# Substitutions in an antibody Fv modelled against translation initiation factor IF-1

The target is translation initiation factor IF-1 (residues unprefixed): MSKKDVIELEGTIVEALPNAMFKVELENGHTILGHISGKMRMNYIKILPGDGVTVQISPYDLSRGRIVYRKKN

The starting Fv (heavy chain H: and light chain L:, each numbered sequentially): VH: EVKLVESGGGLVQPGGSLSLSCAASGFTFSDHYMTWVRQPPGKALEWLALIKNKKDGETTEYSASVKGRFTISRDNSQSILYLQMNALRAEDSATYYCTRLDLLSGAMDYWGQGTTLTVSS VL: DIQMTQSPASLSVSVGETVTITCRATKNGGKGVAWYQQKQGRSPQLLVYAADKLADGVPSRFSGSGSGTQFSLRINSLQSEDFGNYYCQHYKDSVITFGGGTKLEIK

In silico complex, binder last:
């Protein structure tokens, strides 16, 4: 229930998918399905393959995550 | 305390079969990916097989060296990992390790003590 | 499939020295590399994961670096308990490959 049980990992966008979904390769070697956060959608943040991102992941579901930040550079 | 204990090793003739088991305790077994790794005497570690957790469908991956001959499986109710080995060859002689893959680290954070298989005529 | 070429195969050094062990991947492997220590007669133990993150309880004299195709494990101020075998390991999407290992011996 609580959003305080999320873990943040760094990753790289591998592939853009339909419906604002992305394949993200995390720094731990896993590839997950990421969706962009509502805040990023509202701010029209554009995400492309190769971009570095920060992903929020529940410790109870490590196959999917929420992309909350796109790294500059 | 996380613990992994392999058993079932022994002496087998070429072409024979053997099943290894790994008893797991101290963690929620069904939540973790599990692997088998072997090490021939005096040689490098070699990954053999991986089985995913319950949530990810318990699907499997194999190294090319054992695909078609070895089968990894799990019994989540008993917290036991298995490796069925068929068509054994001399090069399969090794110590076999049960390992837990930690999904957050992407690495094998716990290893059993190993069980030894010798394939000889 | 990704192969990991680990070097050197063996290394003879004295206590107090600094050593570097390297692994080269045949394809870009991101940062999904771990390092393990195996003392004689024992099971491997995790040292480093995600190329540069230290596992819990591992002394700070160990460090990892690299990304893509080139990875290194560095041991500063080598101690007597550090002698043994070291392995790199690549992980990506449930496929795992080990390097050939490095035997670290006392000179």
């Amino acid at each position: 229930m609580s959003k305080k049980d999320v873990i943040e990992l760094e990753g790289t966008i591998v592939e853009a998918l339909p419906n604002a979904m992305f394949k993200v390769e995390l720094e731990n070697g896993h590839t997950i399905l990421g969706h962009i956060s509502g805040k990023m959608r509202m701010n029209y943040i554009k995400i492309l393959p190769g971009d570095g991102v920060t992903v929020q992941i529940s410790p109870y579901d490590l196959s999917r995550g929420r992309i909350v930040y796109r790294k500059k550079n | 305390e996380v613990k992994l204990v392999e058993s079932g090793g022994g002496l087998v003739q070429p072409g024979g079969s053997l099943s290894l088991s790994c008893a797991a305790s101290g963690f929620t077994f069904s939540d973790h990916y599990m692997t088998w790794v072997r090490q021939p005497p005096g040689k490098a570690l070699e990954w053999l097989a991986l089985i995913k957790n319950k949530k990810d469908g318990e699907t499997t991956e194999y190294s090319a060296s054992v695909k078609g001959r070895f089968t990894i499986s799990r019994d989540n109710s008993q917290s036991i990992l298995y490796l069925q080995m068929n068509a054994l060859r001399a090069e399969d002689s090794a110590t076999y390790y049960c390992t837990r893959l930690d999904l957050l680290s992407g690495a094998m954070d716990y290893w059993g003590q190993g069980t030894t298989l010798t394939v000889s005529s | 499939d990704i192969q990991m070429t680990q070097s050197p195969a063996s290394l003879s050094v004295s206590v107090g020295e600094t050593v570097t062990i390297t692994c080269r991947a045949t394809k870009n492997g991101g940062k999904g590399v771990a390092w393990y220590q195996q003392k004689q007669g024992r099971s491997p133990q995790l040292l480093v994961y995600a190329a540069d993150k230290l596992a819990d309880g591992v002394p700070s004299r160990f460090s990892g670096s690299g990304s893509g195709t080139q990875f290194s494990l560095r041991i500063n101020s080598l101690q007597s308990e550090d002698f043994g075998n070291y392995y790199c390991q690549h992980y990506k999407d449930s496929v795992i490959t080990f390097g050939g290992g490095t035997k670290l011996e006392i000179k």

Every structure and change in binding described here is computed, and none has been measured.

1. Per the model, tyrosine in place of H:Leu103, with arginine in place of H:Gly106, probably lowers affinity for the target. Both positions lie in CDR-H3. Neither the starting design nor this candidate docks reliably, so contacts cannot explain the result, and the starting design remains the parent sequence.

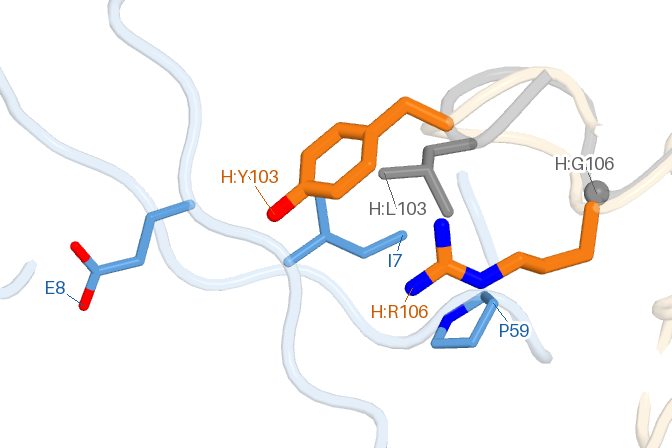
Tyrosine at H:103 and arginine at H:106 near target Ile7, Glu8 and Pro59, with the old binder laid onto the new pose (old side chains gray, new orange, target residues blue). The close-ups each come from a single predicted structure, whose polar contacts are dashed; only those that persist from model to model count as bonds in the text.

2. Phenylalanine in place of H:Leu104 (CDR-H3), with leucine in place of L:Lys31 (CDR-L1), is likely a setback for predicted binding. The pair adds an aromatic ring and removes a positive charge, but the binding geometry stays uncertain, and neither is kept.

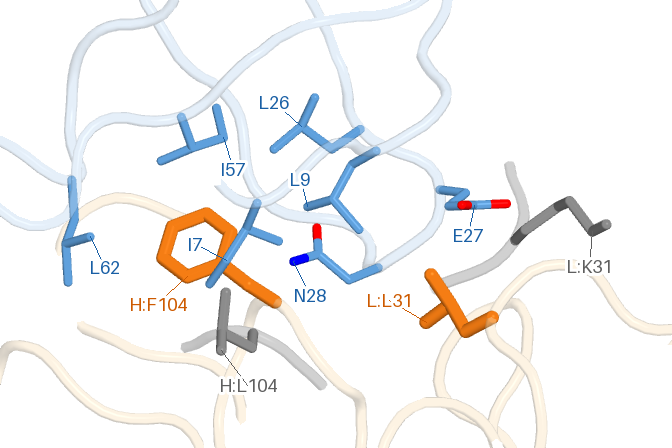
Phenylalanine at H:104 and leucine at L:31, with target Ile7, Leu9, Glu27, Asn28 and Leu62.

3. Once serine replaces H:Leu103 and tyrosine replaces H:Ser105, the modelled interaction is undermined. This moves bulk along CDR-H3 without settling the Fv on any site, leaving the cause unclear. The parent sequence stands.

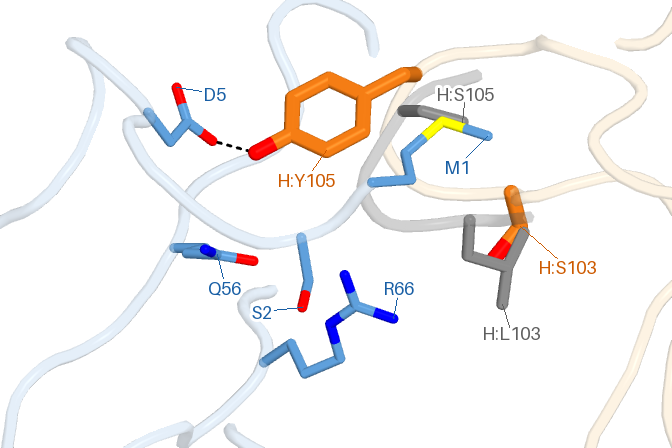
Serine at H:103 and tyrosine at H:105 near target Met1, Asp5, Gln56 and Arg66, with the old binder laid onto the new pose.

4. The form with isoleucine in place of L:Tyr91 and glutamate in place of L:Asp93 is predicted to grip the target less tightly. CDR-L3 loses a ring and gains a longer acid. There is again no dependable structure to interpret, and the candidate is dropped.

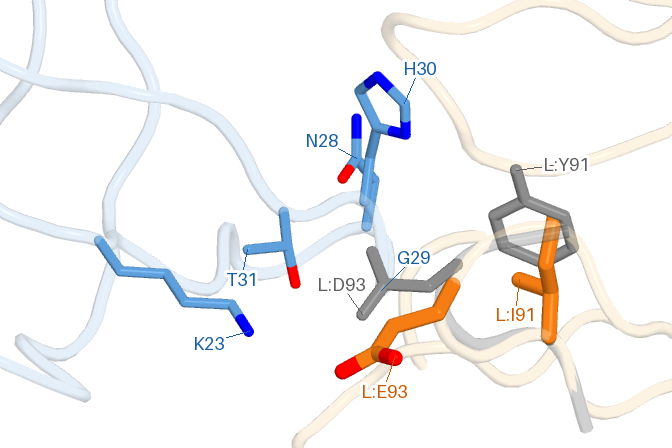
Isoleucine at L:91 and glutamate at L:93, with target Lys23, Gly29, His30 and Thr31.

5. With leucine in place of H:Ser105, predicted affinity rises, and a credible complex appears. The leucine itself only grazes target Asn28, too little to explain the gain, so it may instead help shape CDR-H3. Its neighbour H:Leu104 now rests against target Ile7 and Leu62 and hydrogen-bonds through its backbone to Asn28, while L:Lys92 forms a salt bridge with target Glu25. This candidate becomes the parent sequence.

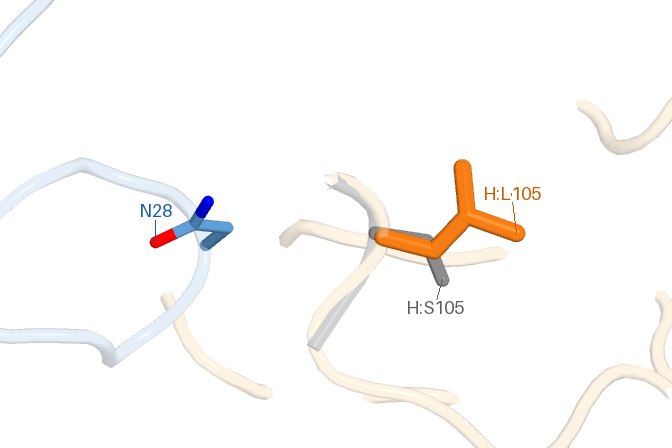
Leucine in place of H:Ser105, beside target Asn28.

6. Introduced into the parent sequence, glycine in place of H:Leu104 and isoleucine in place of L:Lys92 produce a large loss in predicted binding. The docking becomes unreliable. Glycine has no side chain to cover target Ile7 and Leu62, and isoleucine cannot pair with Glu25. Either deficit could be responsible, and both substitutions are discarded.

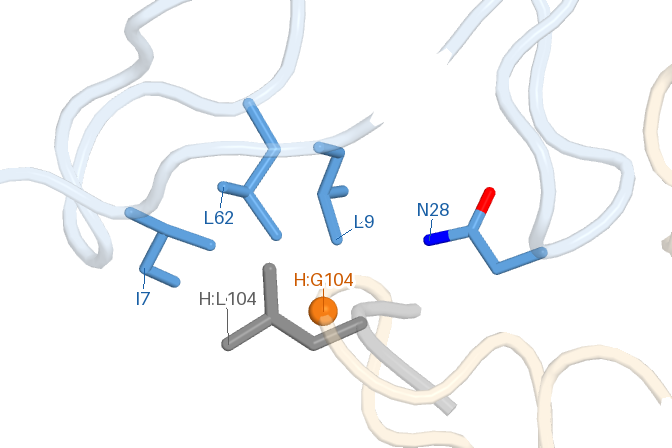
Glycine in place of H:Leu104, with target Ile7, Leu9, Asn28 and Leu62.

7. Per the model, leucine in place of H:Lys55 (CDR-H2), with arginine in place of L:Lys92, probably boosts affinity. Leucine lies against target Asp61 as lysine did, and arginine keeps the salt bridge to Glu25. Elsewhere, H:Asp56 gains a hydrogen bond to target Ser63 while approaching the like-charged Asp61, L:Ala50 meets Asn28, and L:Asp93 loses its hydrogen bonding to Thr31. The benefit may come from this resettling and cannot be assigned to either substitution. Both are carried forward.

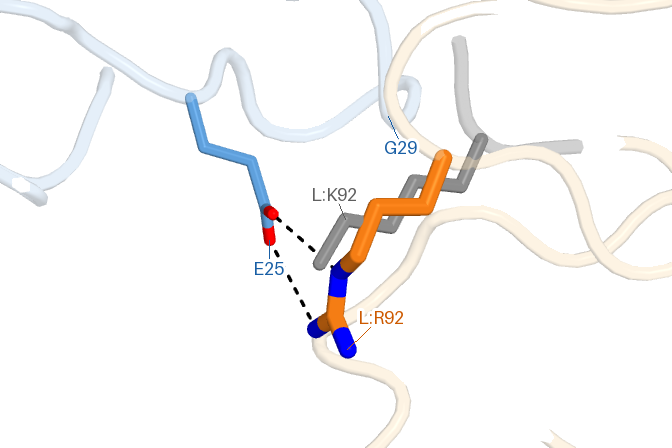
Arginine in place of L:Lys92, with target Glu25 and Gly29.

8. Phenylalanine in place of H:Leu105, with arginine in place of L:Gly32 (CDR-L1), is likely a severe setback for predicted binding. The leucine brushed target Asn28, and the glycine lay lightly along Glu27, Asn28 and Gly29. With both enlarged, the model cannot place the Fv with confidence. Crowding against this target loop is plausible, though either position could cause it. Neither substitution is retained.

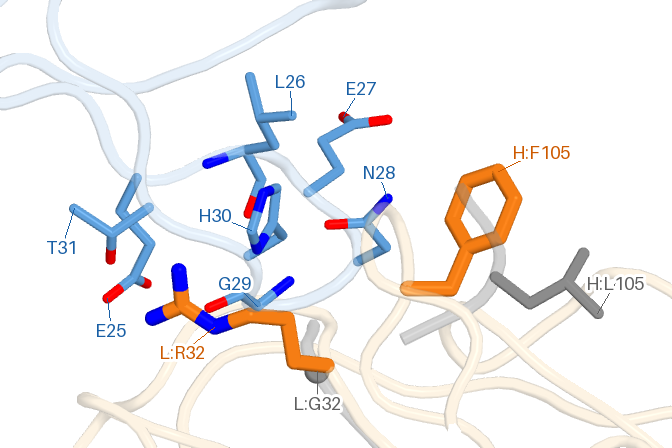
Arginine at L:32 and phenylalanine at H:105, laid onto the earlier design's pose beside target Glu25 through Thr31.

9. Once arginine replaces L:Gly30 (CDR-L1) and leucine replaces L:Ala55 (CDR-L2), the modelled interaction is strengthened. Glycine scarcely reached target Glu25, whereas the long, cationic arginine forms a salt bridge with it and also lies against Thr12. Position L:55 makes no lasting target contact before or after. The arginine is thus the likelier contributor, although it is not tested alone. Both enter the parent sequence.

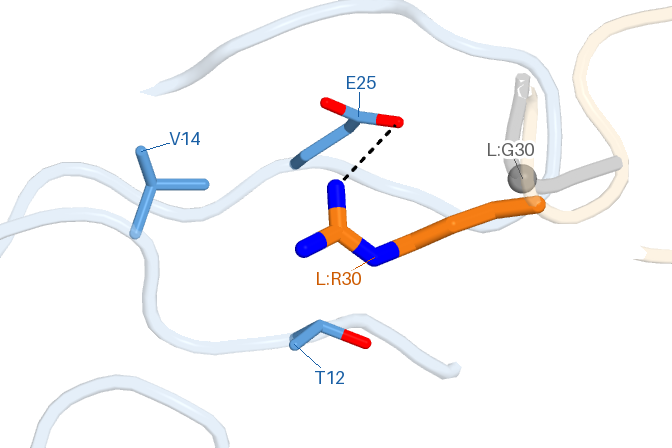
Arginine in place of L:Gly30, with target Thr12, Val14 and Glu25.

10. The form with glutamine in place of H:Asp56 and isoleucine in place of H:Leu104 is predicted to grip the target far less tightly. Glutamine keeps the hydrogen bond to target Ser63 and removes the like-charge pairing with Asp61, while isoleucine preserves leucine's contacts. Farther away, L:Asp93 regains a hydrogen bond to target Thr31, but L:Lys31 leaves Glu27 and L:Ala50 leaves Asn28. Isoleucine's branching near the backbone might shift the fit, but these contacts do not account for so large a loss. The candidate is set aside.

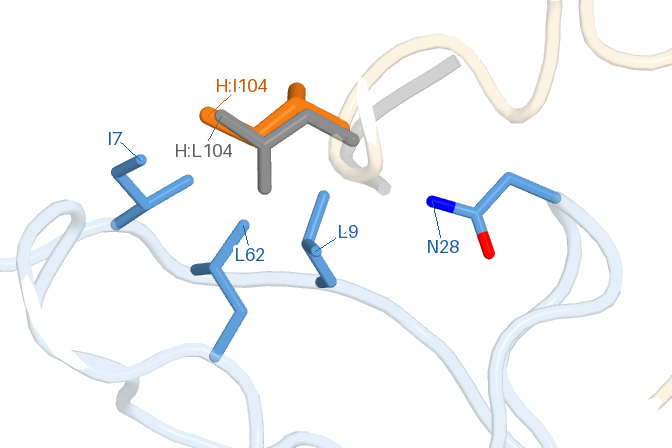
Isoleucine in place of H:Leu104, with target Ile7, Leu9, Asn28 and Leu62.

11. With glutamine in place of H:Leu55 and phenylalanine in place of L:Tyr91, predicted affinity holds roughly steady. Glutamine still meets target Asp61 and adds a hydrogen bond to the Tyr60 backbone. Phenylalanine covers target Gly29 and His30 as tyrosine did but, lacking the hydroxyl, loses the hydrogen bond to His30. The effects may cancel, or both may be small. The parent sequence is unchanged.

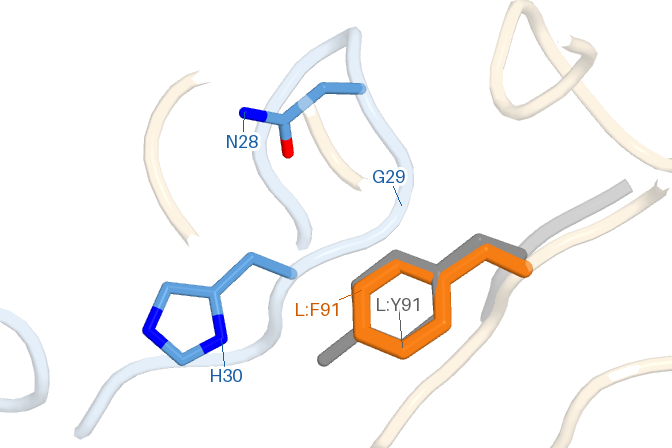
Phenylalanine in place of L:Tyr91, with target Asn28, Gly29 and His30.

12. Introduced into the parent sequence, serine in place of H:Leu103 and leucine in place of H:Gly106 produce a steep loss in predicted binding. No trustworthy complex remains. H:Leu103 had nestled against target His30 and Leu62, with its backbone hydrogen-bonded to Asn28, which H:Gly106 just skimmed. Serine may be too small and polar for that surface, or leucine too bulky for the glycine's place. Neither is adopted.

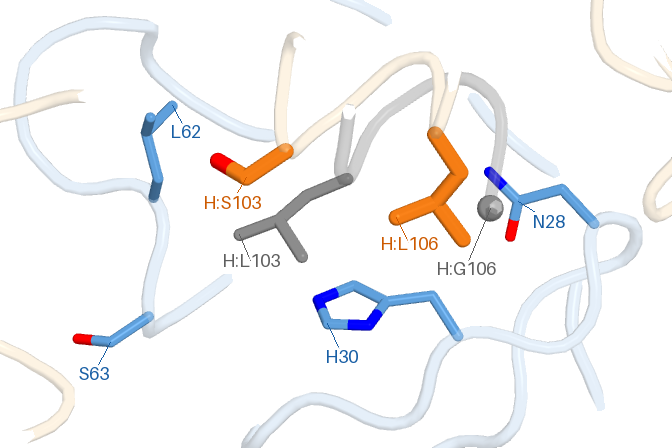
Serine at H:103 and leucine at H:106, with target Asn28, His30, Leu62 and Ser63.

13. Per the model, glutamate in place of L:Arg92 probably lowers affinity sharply. The side chain still lies against target Glu25, but the salt bridge gives way to two acids side by side, and new packing of H:Tyr33 against target His30 does not compensate. As the only substitution here, it is good evidence that charge matters at L:92. Arginine stays.

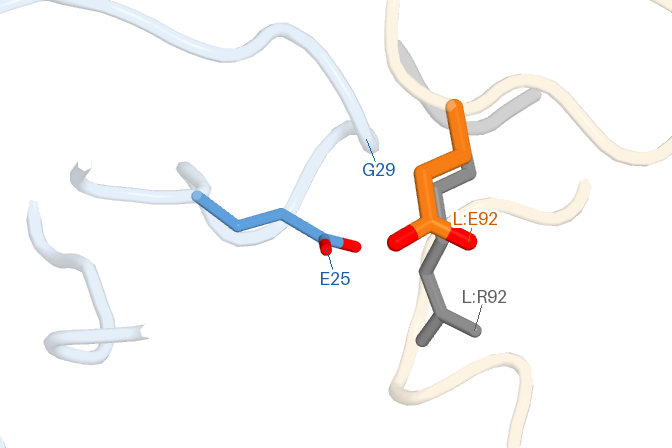
Glutamate in place of L:Arg92, with target Glu25 and Gly29.

14. Threonine in place of L:Tyr91 is likely a major setback for predicted binding. Tyrosine covered target Gly29 and His30 and hydrogen-bonded to the latter, whereas threonine only skims Glu25 and Gly29. Nearby, L:Asp93 loses its backbone-to-backbone hydrogen bond with target Gly29 and its packing against Thr31. Given the apparent tolerance of phenylalanine, the ring seems to matter more than the hydroxyl, perhaps by holding CDR-L3 in position. Tyrosine is retained.

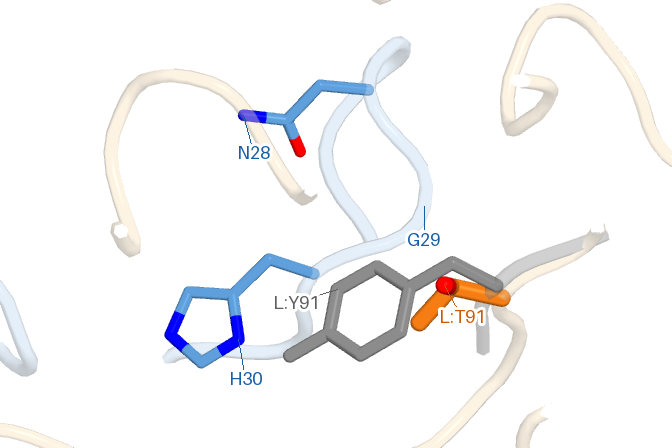
Threonine in place of L:Tyr91, with target Asn28, Gly29 and His30.

15. Once valine replaces both H:Leu55 and L:Tyr91, the modelled interaction is badly undermined. The former residues lay against target Asp61 and against Gly29 and His30, respectively, and with both shortened the placement becomes uncertain. The result agrees with a need for a ring at L:91, although H:55 may contribute. The candidate is dropped.

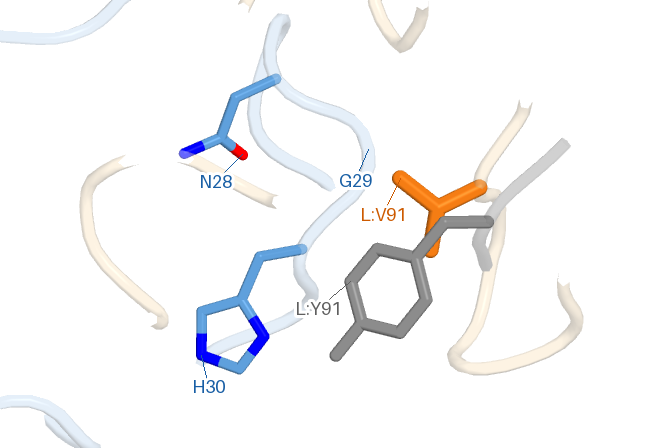
Valine in place of L:Tyr91, with target Asn28, Gly29 and His30.

The best design overall is candidate 9, which carries H:Leu55, H:Leu105, L:Arg30, L:Leu55 and L:Arg92. It is predicted to bind far better than the starting design, with moderate confidence in the modelled interface.

Its sequence is: VH: EVKLVESGGGLVQPGGSLSLSCAASGFTFSDHYMTWVRQPPGKALEWLALIKNKLDGETTEYSASVKGRFTISRDNSQSILYLQMNALRAEDSATYYCTRLDLLLGAMDYWGQGTTLTVSS VL: DIQMTQSPASLSVSVGETVTITCRATKNGRKGVAWYQQKQGRSPQLLVYAADKLLDGVPSRFSGSGSGTQFSLRINSLQSEDFGNYYCQHYRDSVITFGGGTKLEIK

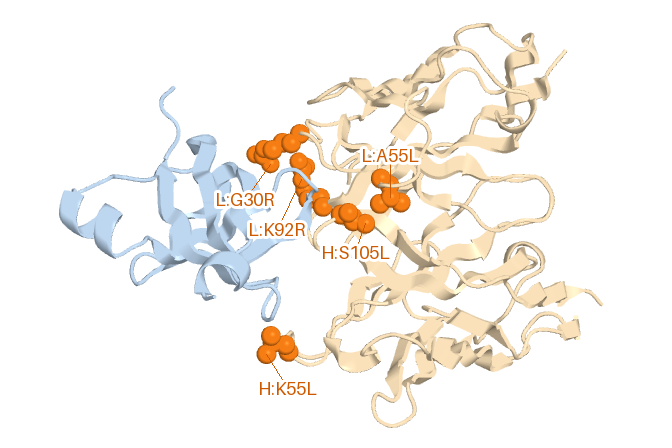
The whole final complex, with the target pale blue, the binder pale orange and side chains that differ from the start as orange spheres.

The predictions favor positive charge facing the target's acids: L:Arg30 and L:Arg92 at Glu25, and L:Lys53 at Glu27. They favor an aromatic ring at L:91 over target Gly29 and His30, and leucines at H:103 and H:104 against the patch formed by Ile7, His30 and Leu62. Leucine is also preferred to serine at H:105, despite its slight contact. The target's Glu27–Gly29 stretch is held by hydrogen bonds from the backbones of L:Gly32, H:Leu103, H:Leu104 and L:Asp93. At the edge, H:Asp56 bonds to target Ser63, and H:55 appears to accept leucine or glutamine beside Asp61.

The clearest things to avoid are an acid at L:92 and a small side chain at L:91. On the weaker evidence of paired substitutions, the predictions also disfavor shrinking H:Leu103 or H:Leu104, enlarging H:Leu105, L:Gly32 or H:Gly106, and even the conservative-looking combination of H:Gln56 with H:Ile104.